A glutamate stands out on one face of mL49, a protein of the large mitochondrial ribosomal subunit from Piroplasmida. It projects from a helix, an acidic side chain in a site rich in isoleucines, and this site is our target.

The target sequence: MPINIHKIPFHIRRTSSDNLAVFLKYKNNKNTVFTVIRKIKGNREILLNELAIICGHRPISMPRSIVIKGNYKNKIKQYLKGIGF

The starting binder, a nanobody: QVQLVESGGGSVQAGGSLRLSCAASGKTDLILIRGWFRQAPGKEREGVAALNTNAGKTYYADSVKGRFTVSLDNAKNTVYLQMNSLKPEDTALYYCAAGYLGAYGKLDPEWYNYWGQGTQVTVSA

Predicted structure:
């Protein structure tokens, strides 16, 4: 049964193509991968705490994104869908 | 898609002990909180105990602290509720539940996505 996501103090909007804005960014000649989450609204600290549990380490909050070292794209997408986003 | 199956309920005299089990199956890798709730006739469902999967942080209702212990066996994907020093007021239908909000959910049933069917605990004087 889905929870009431409108009561959660953070929100994730989908892109114009109806996708969760979770993607990979490669650095250092593709030797390093980051997972990037965009379109976050509200209290990011609560989402960061949840993502730390998922990823096993705390993500970095940037002005327009959250960035996590490693490839957690599919895991984070499934997690956000599970919540109801 | 997560299924939760409770077991271990029954009747016991006051002062006795019971251990409830909640086996989870399905896509459980993203379940970040596991909890126990109870509902007595004519009362609202209340949180009893919960455990997040990160570092094993636990939460307990004041009415059960020191008497109940929640634990997780990761290998069996099973959460237990050890209930000691049982009282008649502990009589209720006990539900296990699971959710995606590991830090935020705590003992609030609103934030739990999946629920078992319940197991009856009856404590007689």
């Amino acid at each position: 049964m889905p929870i009431n996501i409108h009561k959660i103090p953070f929100h994730i909007r989908r892109t114009s193509s109806d996708n969760l804005a979770v993607f990979l960014k490669y650095k250092n000649n593709k030797n390093t991968v980051f997972t990037v989450i965009r379109k976050i609204k509200g209290n990011r600290e609560i989402l960061l705490n949840e993502l730390a549990i998922i990823c096993g380490h705390r993500p970095i909050s940037m002005p327009r994104s959250i960035v996590i070292k490693g490839n957690y794209k599919n895991k984070i997408k499934q997690y956000l869908k599970g919540i109801g986003f | 898609q997560v299924q939760l199956v409770e077991s271990g309920g029954g009747s016991v005299q006051a002062g006795g002990s019971l251990r409830l089990s909640c086996a989870a199956s399905g896509k459980t890798d993203l379940i970040l909180i596991r909890g126990w709730f109870r509902q007595a006739p004519g009362k609202e469902r209340e949180g009893v105990a919960a455990l997040n999967t990160n570092a094993g942080k636990t939460y307990y209702a004041d009415s059960v602290k020191g008497r109940f212990t929640v634990s997780l066996d990761n290998a069996k994907n099973t959460v237990y509720l050890q209930m000691n020093s049982l009282k008649p007021e502990d009589t209720a239908l006990y539900y296990c539940a699971a959710g995606y909000l590991g830090a935020y959910g705590k003992l609030d049933p609103e934030w739990y996505n999946y629920w078992g069917q319940g197991t009856q605990v009856t404590v007689s004087a």

Every structure and binding effect here is a computed estimate that only experiments could confirm. Residues are numbered sequentially along each chain, not by an antibody scheme.

That glutamate is the target's Glu50, and it begins hydrogen-bonded to the backbone of the binder's CDR3 loop, while CDR1 and CDR2 rest on helical surface nearby. Each candidate makes one change to the parent sequence, meaning the best binder so far, and is judged against it.

Begin in CDR3 with A103G. The binder's Ala103 hydrogen-bonds through its backbone to target Glu50. Does this candidate retain, exceed or fall short of the binding of the parent sequence?

Prediction: It falls short. Glycine keeps the hydrogen bond, though binder Leu30 loses contact with target Lys75. A more flexible loop may be costlier to hold in place.

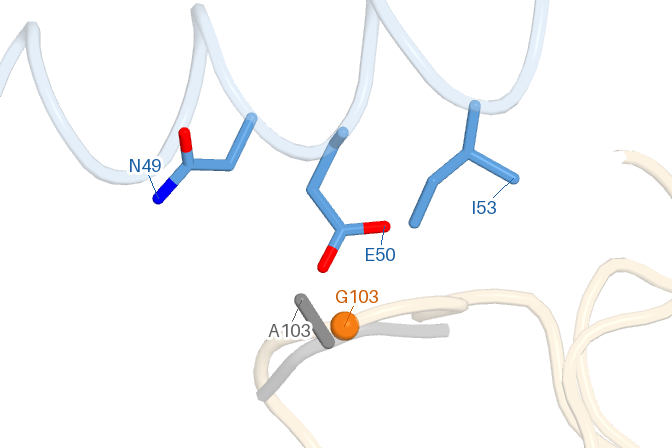
A103G beside target Asn49, Glu50 and Ile53, with the old side chain gray, the new one orange and target residues blue. Throughout, dashed lines are the polar contacts of just the one model drawn; only those that persist from model to model count as bonds in the text.

The binder's Leu101, also in CDR3, nestles among target Ile3, Ile8, Glu50 and Ile83. Would L101R bind more weakly than the parent sequence, or more strongly?

Prediction: Far more weakly, most likely. No reliable bound arrangement emerges, so we have no new contacts to read. Presumably, burying a charge among isoleucines costs more than pairing with the glutamate could repay.

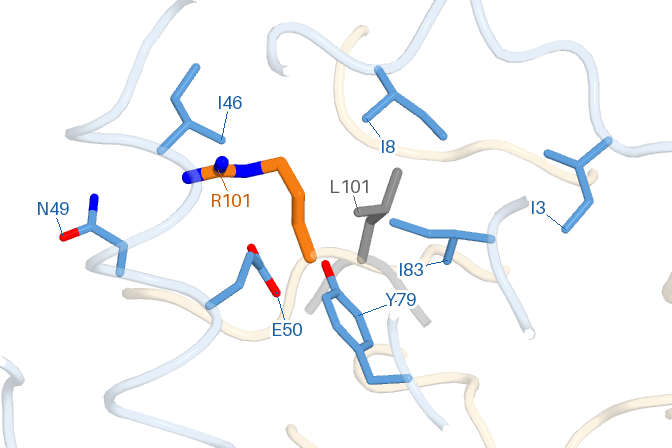
L101R with surrounding target residues, including Ile3, Ile8, Glu50 and Ile83.

L101Y puts an uncharged aromatic ring in place of that same leucine, amid the target's three isoleucines and Glu50. Is it likely to harm binding?

Prediction: Yes, and severely. Again the binder cannot be placed with confidence. Arginine and tyrosine are both larger and more polar than leucine, which suggests that this spot suits a compact, nonpolar side chain. Leucine stays.

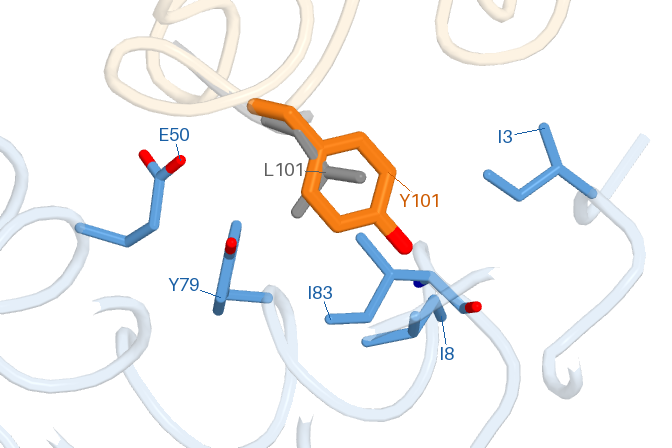
L101Y among target Ile3, Ile8, Glu50, Tyr79 and Ile83.

Near the end of CDR3, the binder's Asn113 only grazes target Met1, Ile3 and Gly82. What would you expect N113G to do to binding strength, if anything?

Prediction: Probably weaken it. Glycine brushes only Met1. Binder Asn52 gains contact with target Ile53, but binder Leu101 loses target Ile83. Even a lightly engaged side chain may help keep a loop in shape.

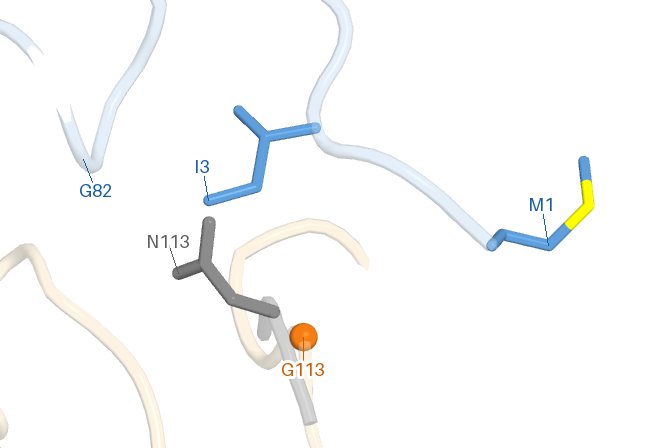
N113G near target Met1, Ile3 and Gly82.

In CDR2, the binder's Asn54 leans on target Ile53, and N54Q lengthens it by one carbon while keeping the amide. Which word fits this candidate's binding, stronger or weaker?

Prediction: Weaker. Glutamine still meets Ile53, and binder Asn113 even settles against target Ile3. The contacts do not explain the loss.

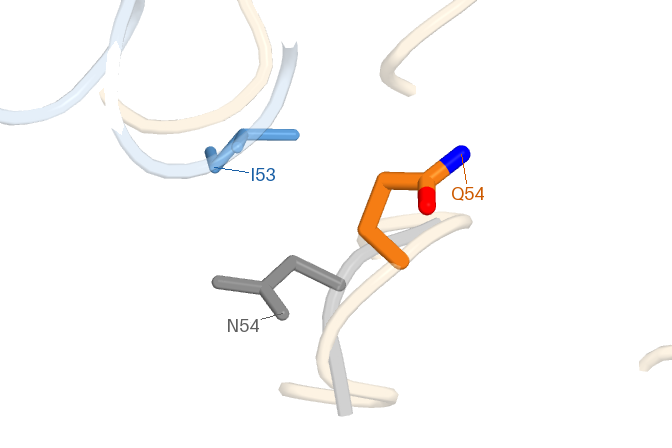
N54Q next to target Ile53.

The binder's Tyr104, in CDR3, lies against target Pro9 and Ile46, with its backbone hydrogen-bonded to Glu50. In your opinion, does Y104W push affinity up or down?

Prediction: Neither direction, it seems. Tryptophan reproduces the same contacts, so either ring appears able to cover this nonpolar patch. The parent sequence keeps its tyrosine.

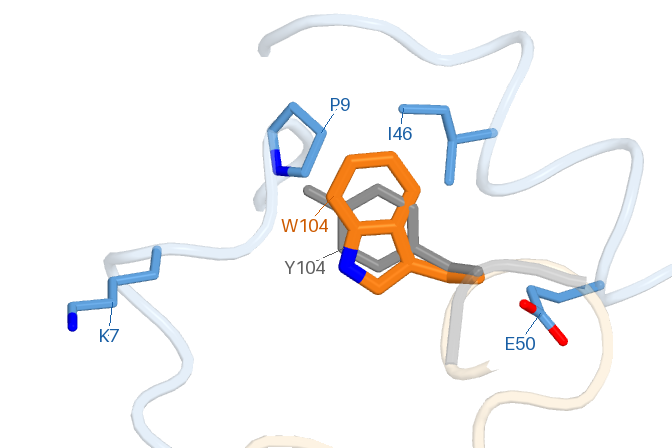
Y104W with target Lys7, Pro9, Ile46 and Glu50.

Turn to CDR1, where the binder's Leu30 rests on a target helix at Lys75, Gln78 and Tyr79. Does L30R match, surpass or fall below the binding of the parent sequence?

Prediction: It falls far below. The modelled complex is too uncertain to interpret. Plausibly, arginine gives up nonpolar packing while bringing a positive charge close to the target's Lys75 and Lys81.

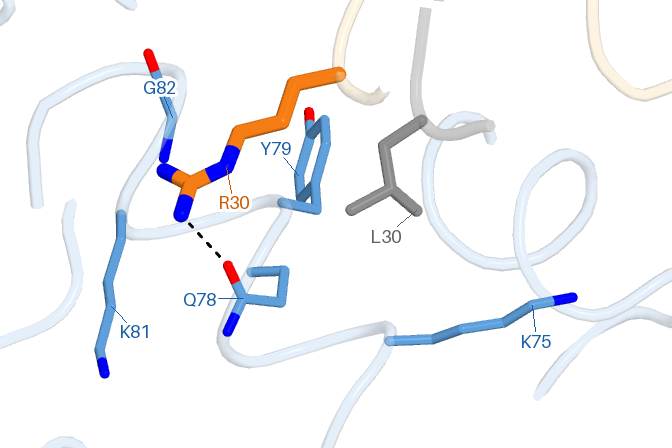
L30R beside target Lys75, Gln78, Tyr79, Lys81 and Gly82.

In the same loop, the binder's Leu32 touches target Ile53, Ile54 and Tyr79. Would the L32Y candidate bind more weakly or more strongly?

Prediction: More weakly, most likely. It has no dependable placement on the target, so we can only infer that a rigid, hydroxyl-tipped ring fits poorly where leucine bridges two helices.

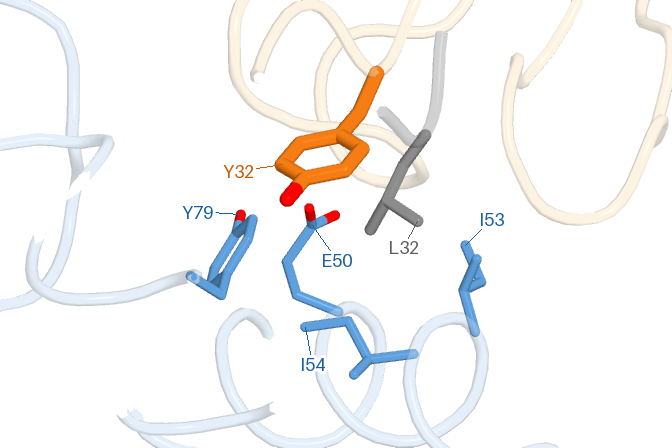
L32Y with target Glu50, Ile53, Ile54 and Tyr79.

Back in CDR3, the binder's Trp111 covers target Ile3, Lys7 and Ile8. W111F substitutes a smaller aromatic ring. Is that likely to be harmful to binding?

Prediction: No, likely beneficial. Phenylalanine keeps Lys7 and Ile8 and lets go of Ile3, while binder Asn113 gains a hydrogen bond to the backbone of target Gly82. The smaller ring may let this end of the loop sit closer. W111F joins the parent sequence.

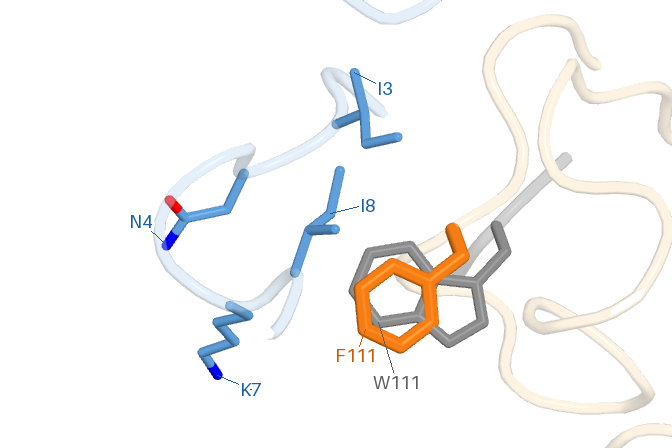
W111F against target Ile3, Asn4, Lys7 and Ile8.

Recall that the binder's Ala103 holds target Glu50 through its backbone. A103T gives it a branched side chain with a hydroxyl. What, if anything, do you expect that to do to binding?

Prediction: Probably strengthen it. Threonine keeps the backbone bond, adds a side-chain hydrogen bond to Glu50, and fits against target Asn49 and Glu50. Binder Tyr104 loses its own backbone bond to the glutamate, apparently an affordable trade. With glycine worse than alanine and threonine better, this position seems to reward a side chain that steadies the loop and reaches the helix. A103T is carried forward.

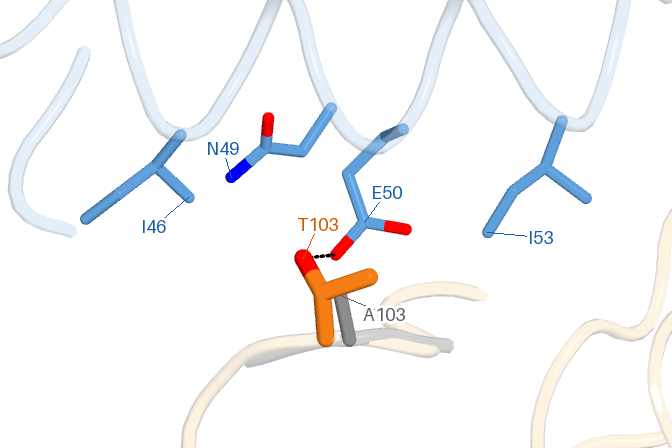
A103T beside target Ile46, Asn49, Glu50 and Ile53.

L30P brings proline into CDR1, where the binder's leucine meets target Lys75, Gln78 and Tyr79. Which would you pick for its binding, stronger or weaker?

Prediction: Neither; about equal. Proline touches the same residues. Binder Asp29 gains a salt bridge to target Lys75, and binder Asn54 a hydrogen bond to the backbone of target Ile53. Meanwhile, binder Tyr100 and Asn113 lose hydrogen bonds to target Tyr79 and Ile83 respectively, and binder Leu101 leaves target Glu50. Gains and losses appear to cancel, and leucine remains.

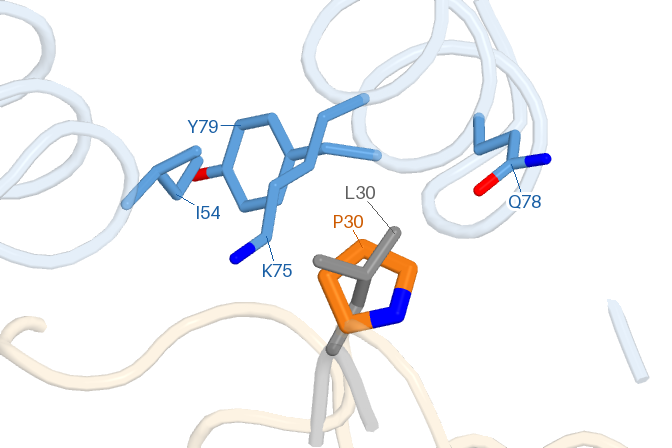
L30P with target Ile54, Lys75, Gln78 and Tyr79.

The binder's Arg34, in CDR1, makes no lasting contact with the target. Do you think R34K moves affinity up or down?

Prediction: Neither way, it seems. Lysine keeps the positive charge and likewise stays clear of the target, which probably accounts for the result. The change is not adopted.

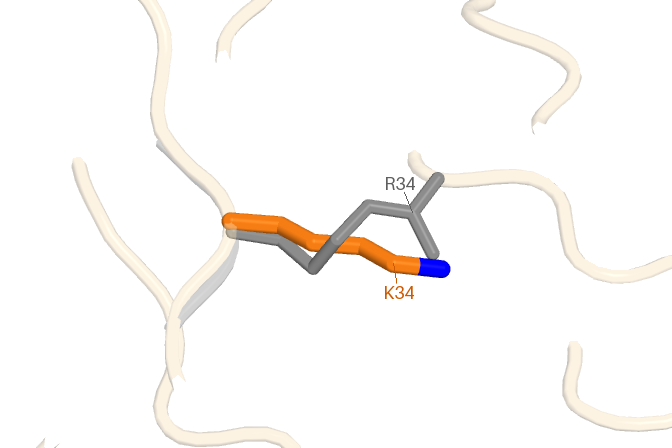
R34K, with no target residue near enough to be drawn.

In CDR3, the binder's Glu110 lies along target Lys7 and forms a salt bridge with it. E110Q removes the negative charge. Does the candidate retain, exceed or fall short of the parent sequence's binding?

Prediction: It retains it. The salt bridge goes, but glutamine still rests against the lysine. Surface ion pairs compete with water and often contribute little, as may be the case here. With nothing gained, glutamate stays.

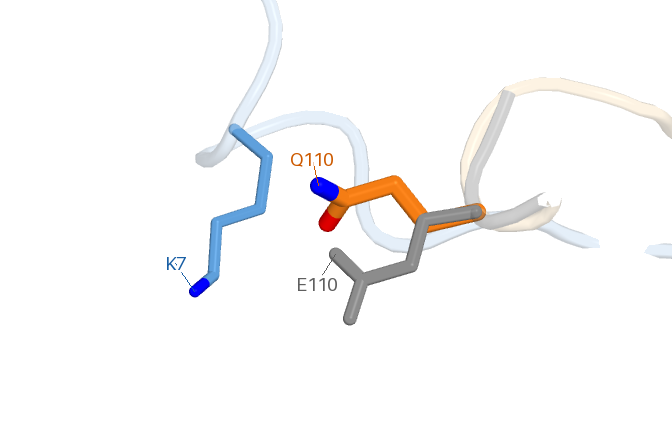
E110Q next to target Lys7.

The binder's Gly102 is another CDR3 residue whose backbone bonds to target Glu50. G102K places a positive side chain beside that acid. Would binding be weaker or stronger?

Prediction: Much weaker, most likely. No trustworthy complex results. The loop may need glycine's tiny size or unusual backbone angles to wrap around the glutamate, and an opposite charge would not make up for losing them.

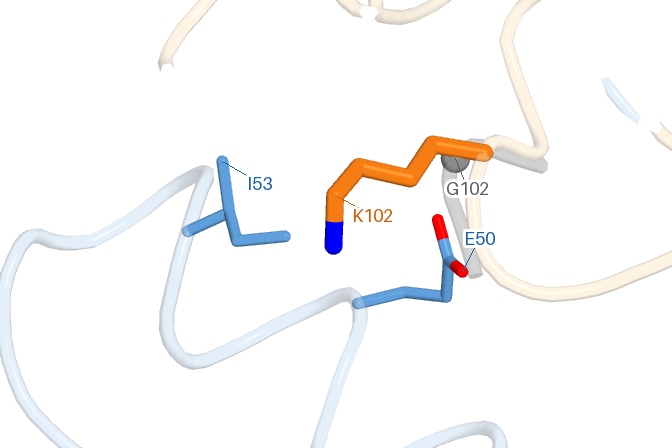
G102K near target Glu50 and Ile53.

In the current parent sequence, the binder's Asn113 hydrogen-bonds to the backbone of target Gly82 and Ile83, and pairs backbone to backbone with target Met1. Is N113I likely to hurt binding?

Prediction: Yes, likely harmful. Isoleucine keeps the Met1 bond and gains nonpolar contact with target Ile3 and Ile83, but its side chain cannot donate hydrogen bonds. The added packing seems not to cover their loss.

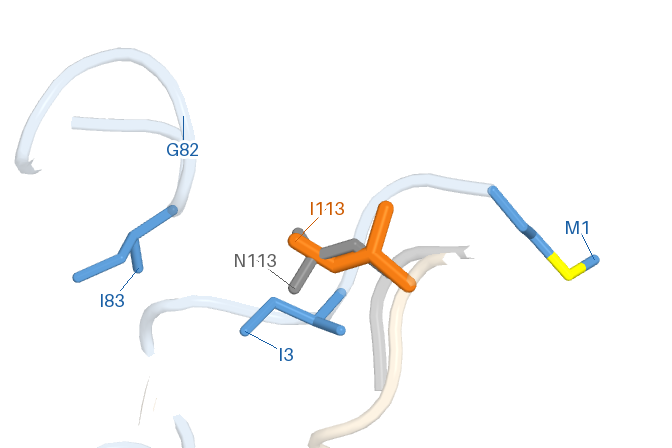
N113I among target Met1, Ile3, Gly82 and Ile83.

N113W replaces that same asparagine, with its bonds to target Met1, Gly82 and Ile83, by a large indole. What would you expect to happen to binding strength?

Prediction: It probably rises. Tryptophan spreads over target Ile3, Ile8 and Ile83 and still hydrogen-bonds to the backbone of Gly82 and Ile83, although the Met1 bond is gone. Elsewhere, binder Leu32 gains target Glu50 and binder Leu101 gives up target Ile8. Unlike glycine or isoleucine, tryptophan offers both a broad nonpolar face and a side-chain NH donor, which may be its advantage. N113W is kept.

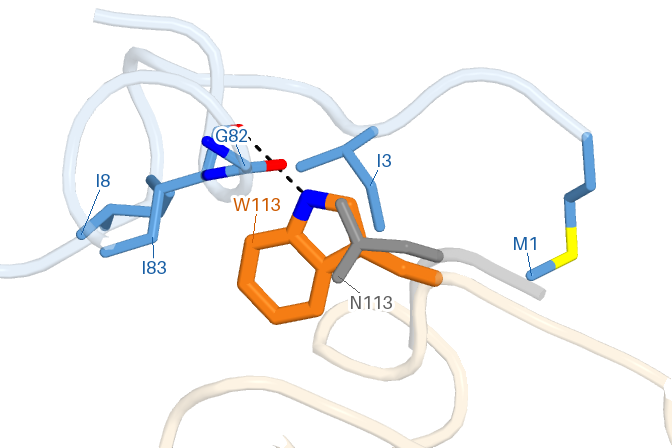
N113W among target Met1, Ile3, Ile8, Gly82 and Ile83.

The best design overall combines A103T, W111F and N113W, all in CDR3. It is predicted to bind far better than the starting nanobody, and its interface is modelled with confidence.

Its sequence: QVQLVESGGGSVQAGGSLRLSCAASGKTDLILIRGWFRQAPGKEREGVAALNTNAGKTYYADSVKGRFTVSLDNAKNTVYLQMNSLKPEDTALYYCAAGYLGTYGKLDPEFYWYWGQGTQVTVSA

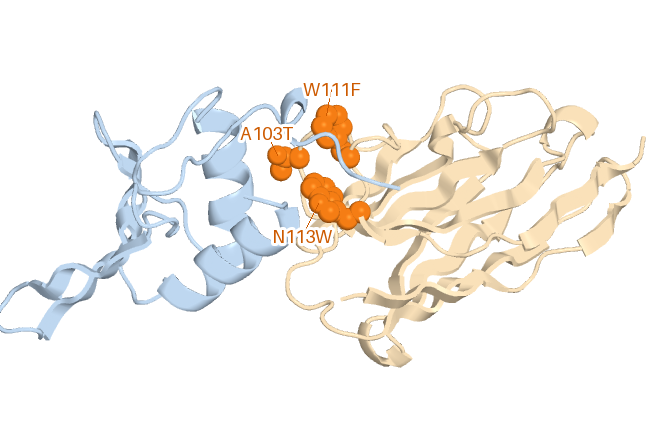
The whole final complex, with the target pale blue, the binder pale orange and the side chains changed by A103T, W111F and N113W as orange spheres.

So what does this target want from a binder? At its Glu50, the predictions favor a close-fitting CDR3 loop, with a compact nonpolar Leu101, a Gly102 that offers its backbone, and a Thr103 that bonds through both backbone and hydroxyl. Around the target's Ile3, Lys7, Ile8 and Ile83, they favor a modest aromatic ring at binder position 111 and tryptophan at 113, which covers isoleucines while bonding to exposed backbone.

The binder's Leu30, Leu32 and Tyr100 surround target Tyr79, though Tyr100 is untested, and binder Asn54 is preferred to glutamine against target Ile53. There is some freedom in the binder too, since proline serves at 30, lysine at 34, tryptophan at 104 and glutamine at 110. The predictions argue against long positive side chains at 30, 101 and 102, against tyrosine in place of leucine at 32 or 101, against glycine at 103, and against a side chain at 113 that cannot donate a hydrogen bond.